Engineer: The target is a bacterial Cupin 2 conserved barrel domain-containing protein: MAKIGKAAAAQHEEAPGFEGHYGEAGGYTIGFESYSEDQDPAPLFKGLPNDRCQCPHWGVVLKGRLIYRYGDGSQDVIEAGEAYYAPPDHTPVFTAGTEVVEFSPSADLATTMQVVMENLEAMGTSM

The starting binder is a nanobody: EVQLLESGGGEVQPGGSLRLSCAASGFTFSSSLMSWYRQAPGKQREWVSVITTLGFTAYAESVKGRFTISRDNAKNTLYLQMSSLRAEDTAVYYCVRRDTSLRGISANDIRYWGQGTLVTVKP

Computed backbone of the complex, before any changes:
């Protein structure tokens, strides 16, 4: 596959405050993600090395801004129109109005997602 | 209205296998995070397994290597293949849709539960 657009992406995730469209190419997961509410994934990384995501990401912020915080206390604030590389050992902060396209090695992403899913399910919420 | 209807439960000998199914309707199944939970007699509900829209899976430690979650988005059906069953696996098993993202914890994080299907592992 030579290109992936949002409308042609094979997989779709919808949830309150978030929409994602995903495809795979060349061993990478490519995600077109839109945030309509602020999202803080930090609690979901508990149990990963340093409680931070170890999956590297490459991407472009299409709208809004994306923040990556690192283990040394530094951060990157990526504005619309900027490309980025998030090395291992990071925590993103998502804000409302942000749209990104992000590329992640599929195997490394799966490792992070396993811990995220376990933490999400371990949090006791009855509605 | 979200509807989740489990089937495939029954009695089985230790070491045996069962496949649970969950027919889903009233929401976009292919875009939703789906899970299995269980409740043994006298105990609280506990998480068993989860599968994302991308097919990433996770399992409770007590079932790793013995249970496999899968989904068929064309049939709006969630599956749990259980093998090497043990007496402690006896429980009512629930299909669950979780209306939340993997990007954070939301005040609107709601679990939608099926009615359950009973699995009994005979001594």
């Amino acid at each position: 596959m030579a290109k992936i657009g949002k409308a042609a992406a094979a997989q779709h995730e919808e949830a309150p405050g978030f929409e994602g469209h995903y495809g795979e190419a060349g061993g990478y997961t490519i995600g077109f993600e839109s945030y309509s509410e602020d999202q803080d994934p930090a609690p979901l990384f508990k149990g990963l090395p340093n409680d931070r995501c170890q999956c590297p990401h490459w991407g472009v912020v299409l709208k809004g801004r994306l923040i990556y915080r690192y283990g040394d206390g530094s951060q990157d604030v990526i504005e619309a129109g900027e490309a980025y590389y998030a090395p291992p050992d990071h925590t993103p902060v998502f804000t409302a109005g942000t749209e990104v396209v992000e590329f992640s090695p599929s195997a490394d992403l799966a490792t992070t997602m396993q811990v995220v899913m376990e933490n999400l399910e371990a949090m006791g919420t009855s509605m | 209205e979200v509807q989740l209807l489990e089937s495939g439960g029954g009695e089985v000998q230790p070491g045996g296998s069962l496949r649970l199914s969950c027919a889903a309707s009233g929401f976009t199944f292919s875009s939703s995070l789906m899970s299995w939970y269980r409740q043994a007699p006298g105990k609280q509900r506990e998480w068993v397994s989860v599968i994302t829209t991308l097919g990433f899976t996770a399992y409770a430690e007590s079932v790793k290597g013995r249970f496999t979650i899968s989904r068929d988005n064309a049939k709006n059906t969630l599956y749990l293949q259980m093998s090497s069953l043990r007496a402690e696996d006896t429980a009512v098993y629930y299909c669950v849709r979780r209306d939340t993202s993997l990007r954070g914890i939301s005040a609107n994080d709601i679990r939608y539960w099926g009615q359950g299907t009973l699995v009994t592992v005979k001594p």

How does it sit?

Analyst: The structures and binding effects here are all computed, not measured. Numbering runs sequentially along each chain. The binder's CDR2 and nearby framework lie against a target helix carrying Met117 and Glu121, while CDR3 reaches into a patch of aromatic and acidic residues.

Engineer: What happens with Arg98Trp and Arg111Val in the binder's CDR3?

Analyst: Arg98 forms a salt bridge with target Glu121 and a hydrogen bond to the Leu120 backbone; Arg111 touches target Thr125. The variant is expected to be a weaker binder. Trp98 meets target Leu120 and Gly124, and Val111 meets Met127, but this packing probably cannot replace the polar bonds.

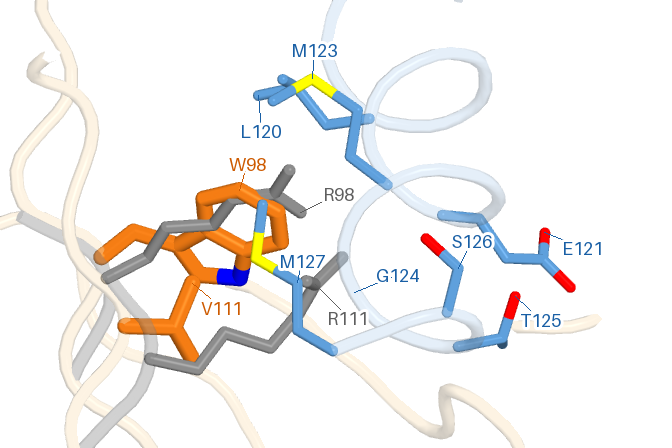
Arg98Trp and Arg111Val near target Leu120, Glu121 and Met127, with old side chains gray, new ones orange and target residues blue. In every panel, a dashed line is a polar contact in that particular model; the description keeps to bonds found in a majority of the models.

Engineer: And Ser35Asn in CDR1 with Ser101Leu in CDR3?

Analyst: The serines hydrogen-bond to target Glu121 and Gln39 respectively, and Ser101 also touches target Phe18. These swaps are predicted to weaken binding greatly. No reliable placement emerges, so crowding by the larger side chains is only a guess.

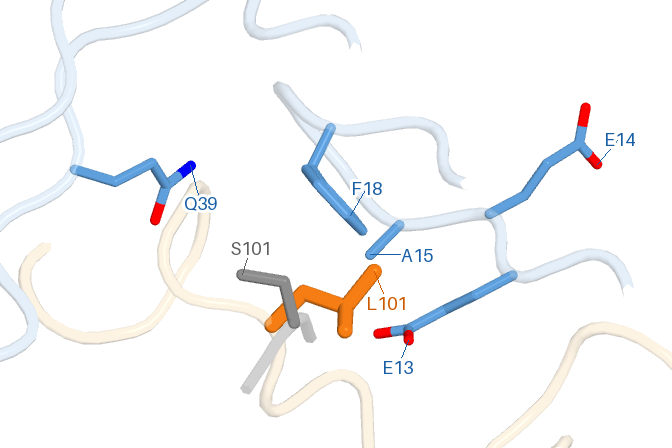
Ser101Leu, overlaid on the earlier pose, near target Phe18 and Gln39.

Engineer: What about Thr100Val and Arg103Pro in CDR3?

Analyst: Thr100 touches target Leu120. Arg103 pairs with target Glu13 and Glu33, hydrogen-bonds to Tyr22 and Tyr35, and lies against Phe18 and Phe94. The pair is expected to hurt badly, and the pose is uncertain. Proline lacks arginine's reach and charge and may distort the loop.

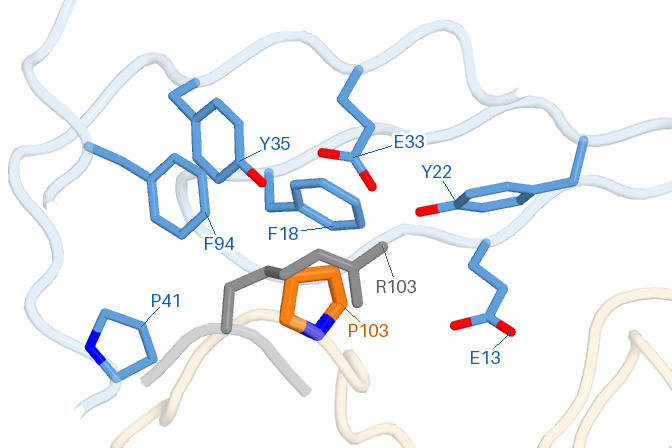
Arg103Pro among target Glu13, Tyr22, Glu33 and Tyr35.

Engineer: Suppose Arg103Trp comes with Leu54Phe in CDR2?

Analyst: Arg103 holds that acidic, aromatic pocket, and Leu54 touches target Gln11 and Tyr22. This is predicted to weaken binding. Phe54 keeps the same partners, while Trp103 nestles among the target's aromatics and hydrogen-bonds to Glu33. The salt bridges disappear, suggesting that filling the pocket is not enough.

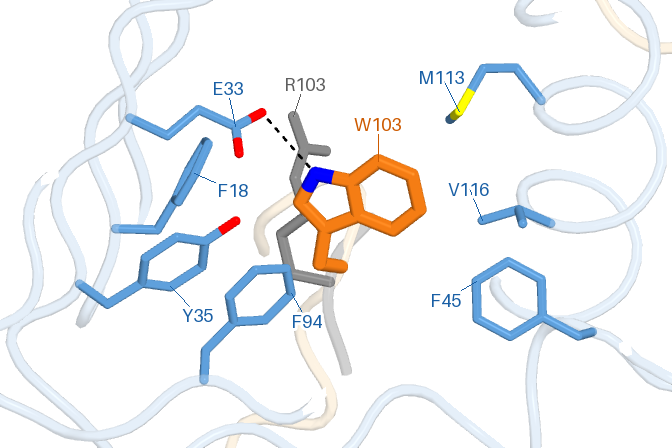
Arg103Trp with target Phe18, Glu33, Tyr35 and Phe94.

Engineer: How does Tyr59Val fare alone?

Analyst: Tyr59, in CDR2, only grazes target Glu118. Predicted binding is essentially unchanged. Val59 makes no lasting contact, so the position seems peripheral. The starting sequence remains the best design so far.

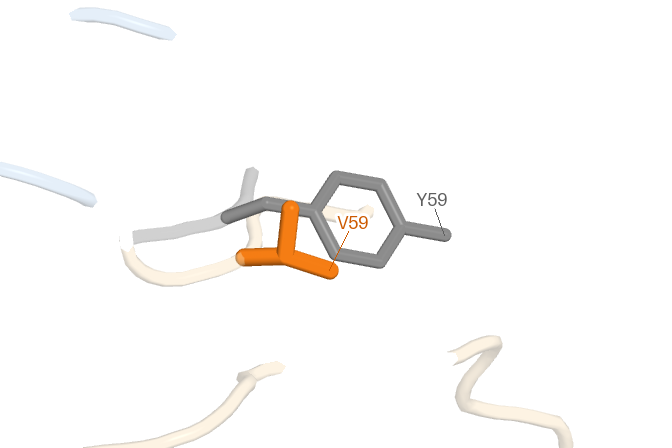
Tyr59Val, with no target residue close enough to draw.

Engineer: What if Thr100Val is paired with Arg103Phe?

Analyst: Thr100 rests on target Leu120, and Arg103 bonds to the pocket's glutamates and tyrosines. A weaker binder is expected. Val100 keeps its contact, but Phe103 only touches target Phe18 and Met113. The missing polar network is the likely cost, though phenylalanine fares better than proline.

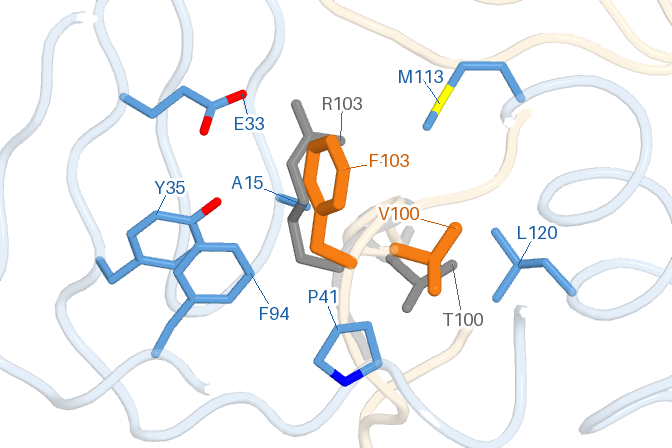
Arg103Phe and Thr100Val near target Glu33, Met113 and Leu120.

Engineer: And Phe56Val in CDR2 with Asn108Arg in CDR3?

Analyst: Phe56 covers target Leu109, Ala110, Met113 and Met117; Asn108 has no steady partner. Together the swaps are predicted to strengthen binding, and both carry forward. Val56 keeps those helix contacts except Leu109, while Arg108 touches target Pro16 and forms a salt bridge with Glu37. The new charge pair may explain the gain, but neither swap is tested alone.

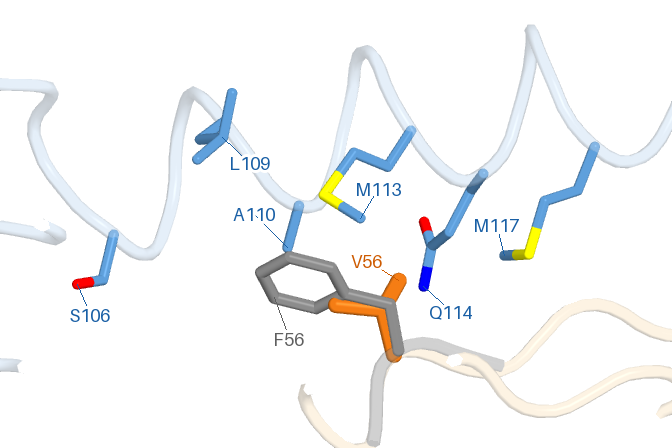
Phe56Val beside target Leu109, Ala110, Met113 and Met117.

Engineer: On that design, what does Thr52Asn do?

Analyst: Thr52, in CDR2, now touches target Met113 and Met117. The swap is expected to help and joins the best design so far. Asn52 keeps only Met117, so its own contacts do not explain the result. Binder Leu33 gains packing against target Met117, and binder Tyr37 and Val50 against Glu121, perhaps reflecting a better seat on the helix.

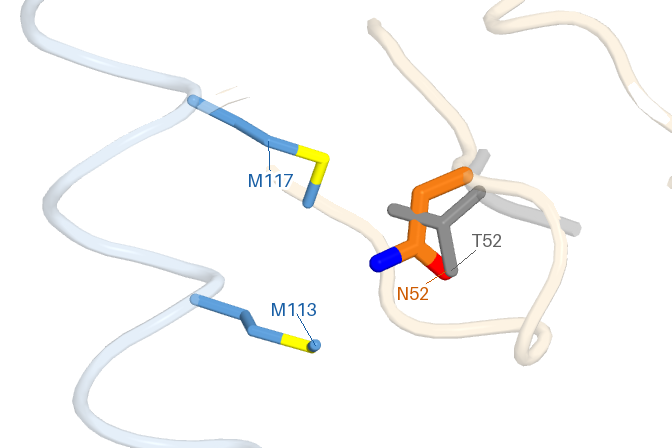
Thr52Asn beside target Met113 and Met117.

Engineer: How about Val56Tyr with Ser101Leu?

Analyst: Val56 lies against target Ala110, Met113, Gln114 and Met117; Ser101 touches target Phe18 and bonds to Gln39. This variant is expected to be a much weaker binder, with no dependable pose. Ser101Leu has now accompanied that result twice, making it a suspect, although tyrosine may contribute.

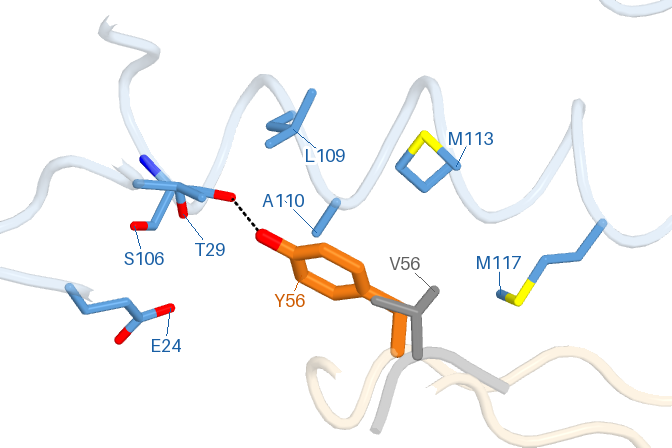
Val56Tyr near target Ala110, Met113 and Met117.

Engineer: And Val50Tyr in CDR2 with Leu102Val in CDR3?

Analyst: Val50 contacts target Met117 and Glu121, and Leu102 contacts target Val116 and Met117. The swaps are predicted to weaken binding sharply. The model cannot place the binder confidently; tyrosine might crowd the helix while the shorter valine falls short of it.

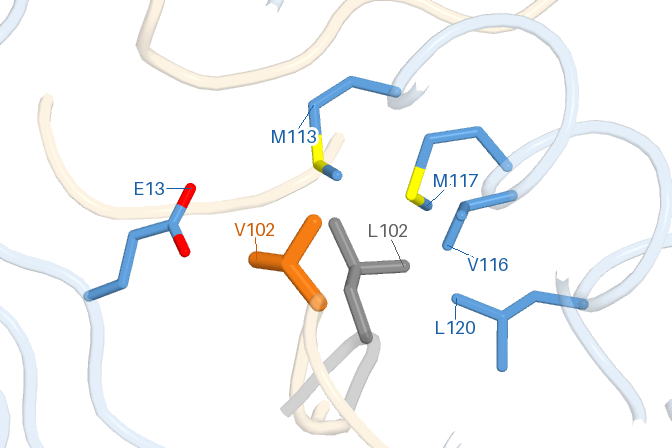
Leu102Val near target Val116, Met117 and Leu120.

Engineer: What follows from Asp99Ser and Arg103Thr?

Analyst: In CDR3, Asp99 touches target Pro16, while Arg103 bonds to target Glu33, Tyr22 and Tyr35. A far weaker binder is expected. Ser99 merely brushes the target. Thr103 retains aromatic contacts and hydrogen-bonds to target Gln39, but is probably too short, as well as uncharged, to stand in for arginine.

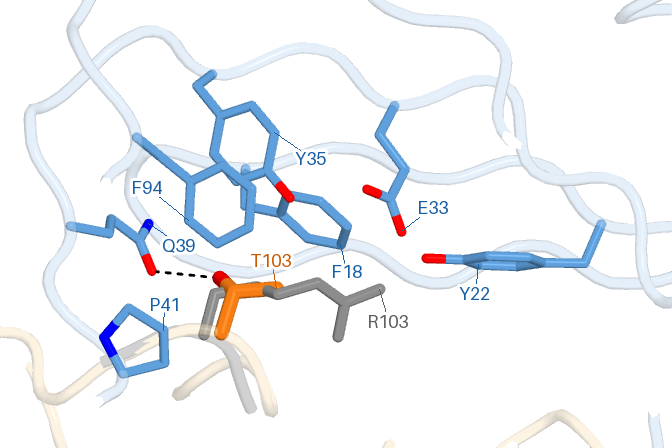
Arg103Thr among target Phe18, Glu33, Tyr35 and Gln39.

Engineer: What about Ser31Trp in CDR1 with Thr100Tyr?

Analyst: Ser31 hydrogen-bonds to the backbone of target His12, and Thr100 touches target Leu120. The pair is expected to hurt severely. Trp31 lies against His12 without that bond, while Tyr100 adds a hydrogen bond to target Glu121. The contacts do not readily explain so large a drop; the bulky rings may fit poorly.

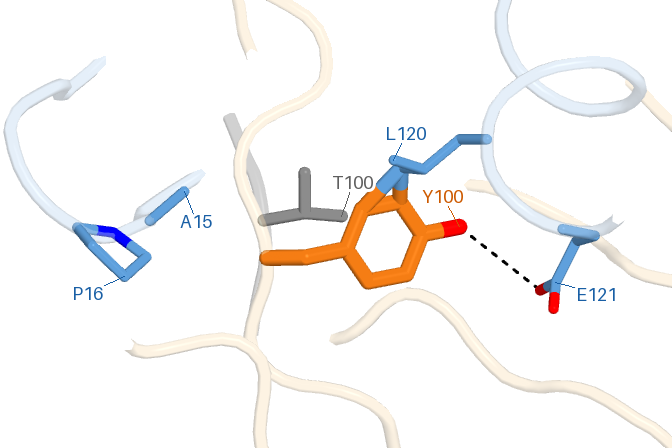
Thr100Tyr near target Leu120 and Glu121.

Engineer: And Thr53Val in CDR2 with Ile105Pro in CDR3?

Analyst: Thr53 skims target Gln11, His12 and Glu13; Ile105 touches target Pro43 and Met123. The variant is expected to be a stronger binder and becomes the best design so far. Val53 settles against target Glu13, and Pro105 against target Pro43 and Leu44. Valine may pack more snugly and proline may steady the loop, but their effects cannot be separated.

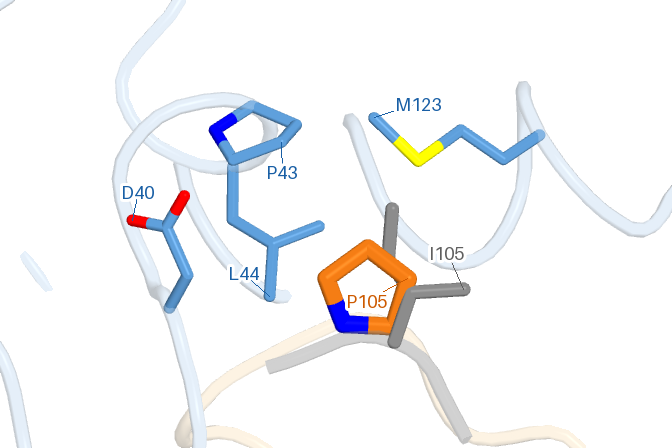
Ile105Pro near target Pro43, Leu44 and Met123.

Engineer: How do Ser35Asp and Ser101Asn compare with that?

Analyst: The serines still hydrogen-bond to target Glu121 and Gln39. Replacing them is predicted to weaken binding greatly. Asp35 puts a negative charge beside target Glu121, which probably repels it. Asn101 bonds to the backbone of target Pro16 instead, and neighbouring CDR3 residues lose some contacts and gain others.

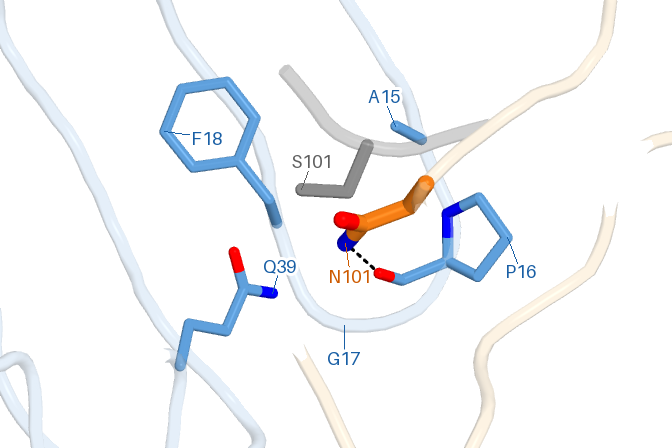
Ser101Asn near target Pro16, Phe18 and Gln39.

Engineer: What about Ser35His with Asn52Tyr?

Analyst: Ser35 bonds to target Glu121, and Asn52 touches target Met117. These swaps are expected to hurt a great deal. There is no trustworthy pose to inspect, but the rings may need more room than the helix leaves.

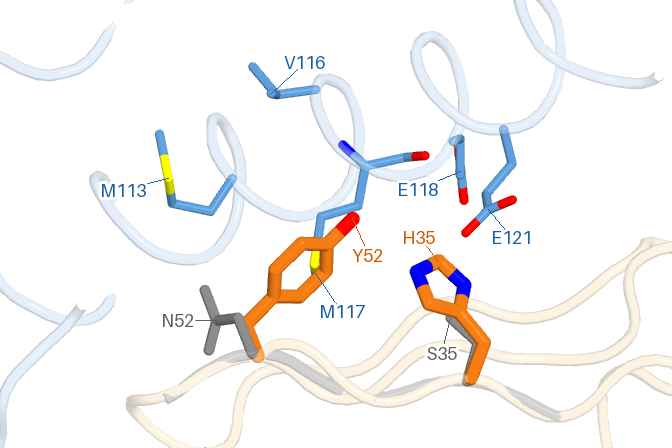
Asn52Tyr and Ser35His, overlaid on the earlier pose, near target Met117 and Glu121.

Engineer: And Ala58Val in CDR2 with Arg111Ala?

Analyst: Ala58 touches target Met117 and Glu118; Arg111 now hydrogen-bonds to the backbone of target Gly124. Binding is predicted to stay about the same, and neither swap is kept. Val58 adds target Gln114, while Ala111 loses contact. The effects may cancel, or both may be small.

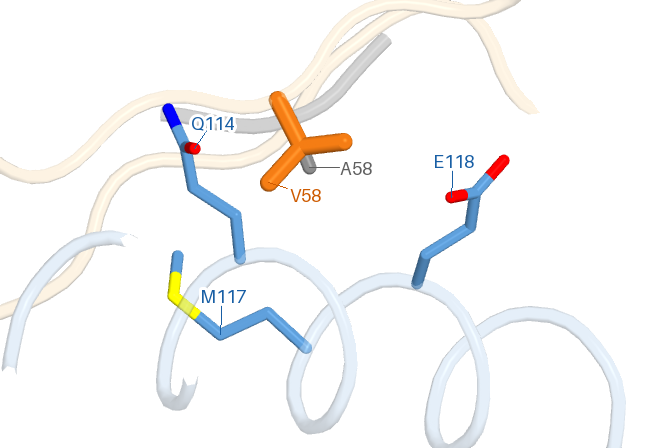
Ala58Val beside target Gln114, Met117 and Glu118.

Engineer: Which design is best overall?

Analyst: The one carrying Thr52Asn, Thr53Val, Phe56Val, Ile105Pro and Asn108Arg. Its interface is confidently modelled, and it is expected to be a much stronger binder than the start. Its sequence is: EVQLLESGGGEVQPGGSLRLSCAASGFTFSSSLMSWYRQAPGKQREWVSVINVLGVTAYAESVKGRFTISRDNAKNTLYLQMSSLRAEDTAVYYCVRRDTSLRGPSARDIRYWGQGTLVTVKP

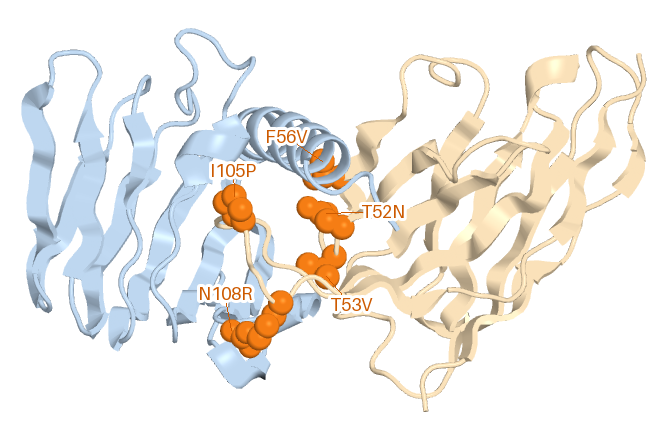
The final complex, with the target pale blue, the binder pale orange and the changed side chains as orange spheres.

Engineer: What does this target want from a binder?

Analyst: The predictions favor arginine at binder position 103, where a long, positive side chain reaches target Glu13 and Glu33 among aromatic rings. They favor surrounding target Glu121 with hydrogen-bond donors and positive charge, from binder Ser35, Tyr37 and Arg98. Around target Met117 they favor the modestly sized binder residues Val50, Asn52, Val56 and Leu102. Small polar serines suit binder positions 31 and 101, while Val53, Pro105 and an Arg108 reaching target Glu37 belong to favored pairs.

They disfavor variants that replace binder Arg103 or Arg98, enlarge those serines, put an acid beside target Glu121, or add rings at binder positions 50 and 52. Only Thr52Asn is predicted to help in isolation, so the other lessons rest on paired swaps and modelled contacts.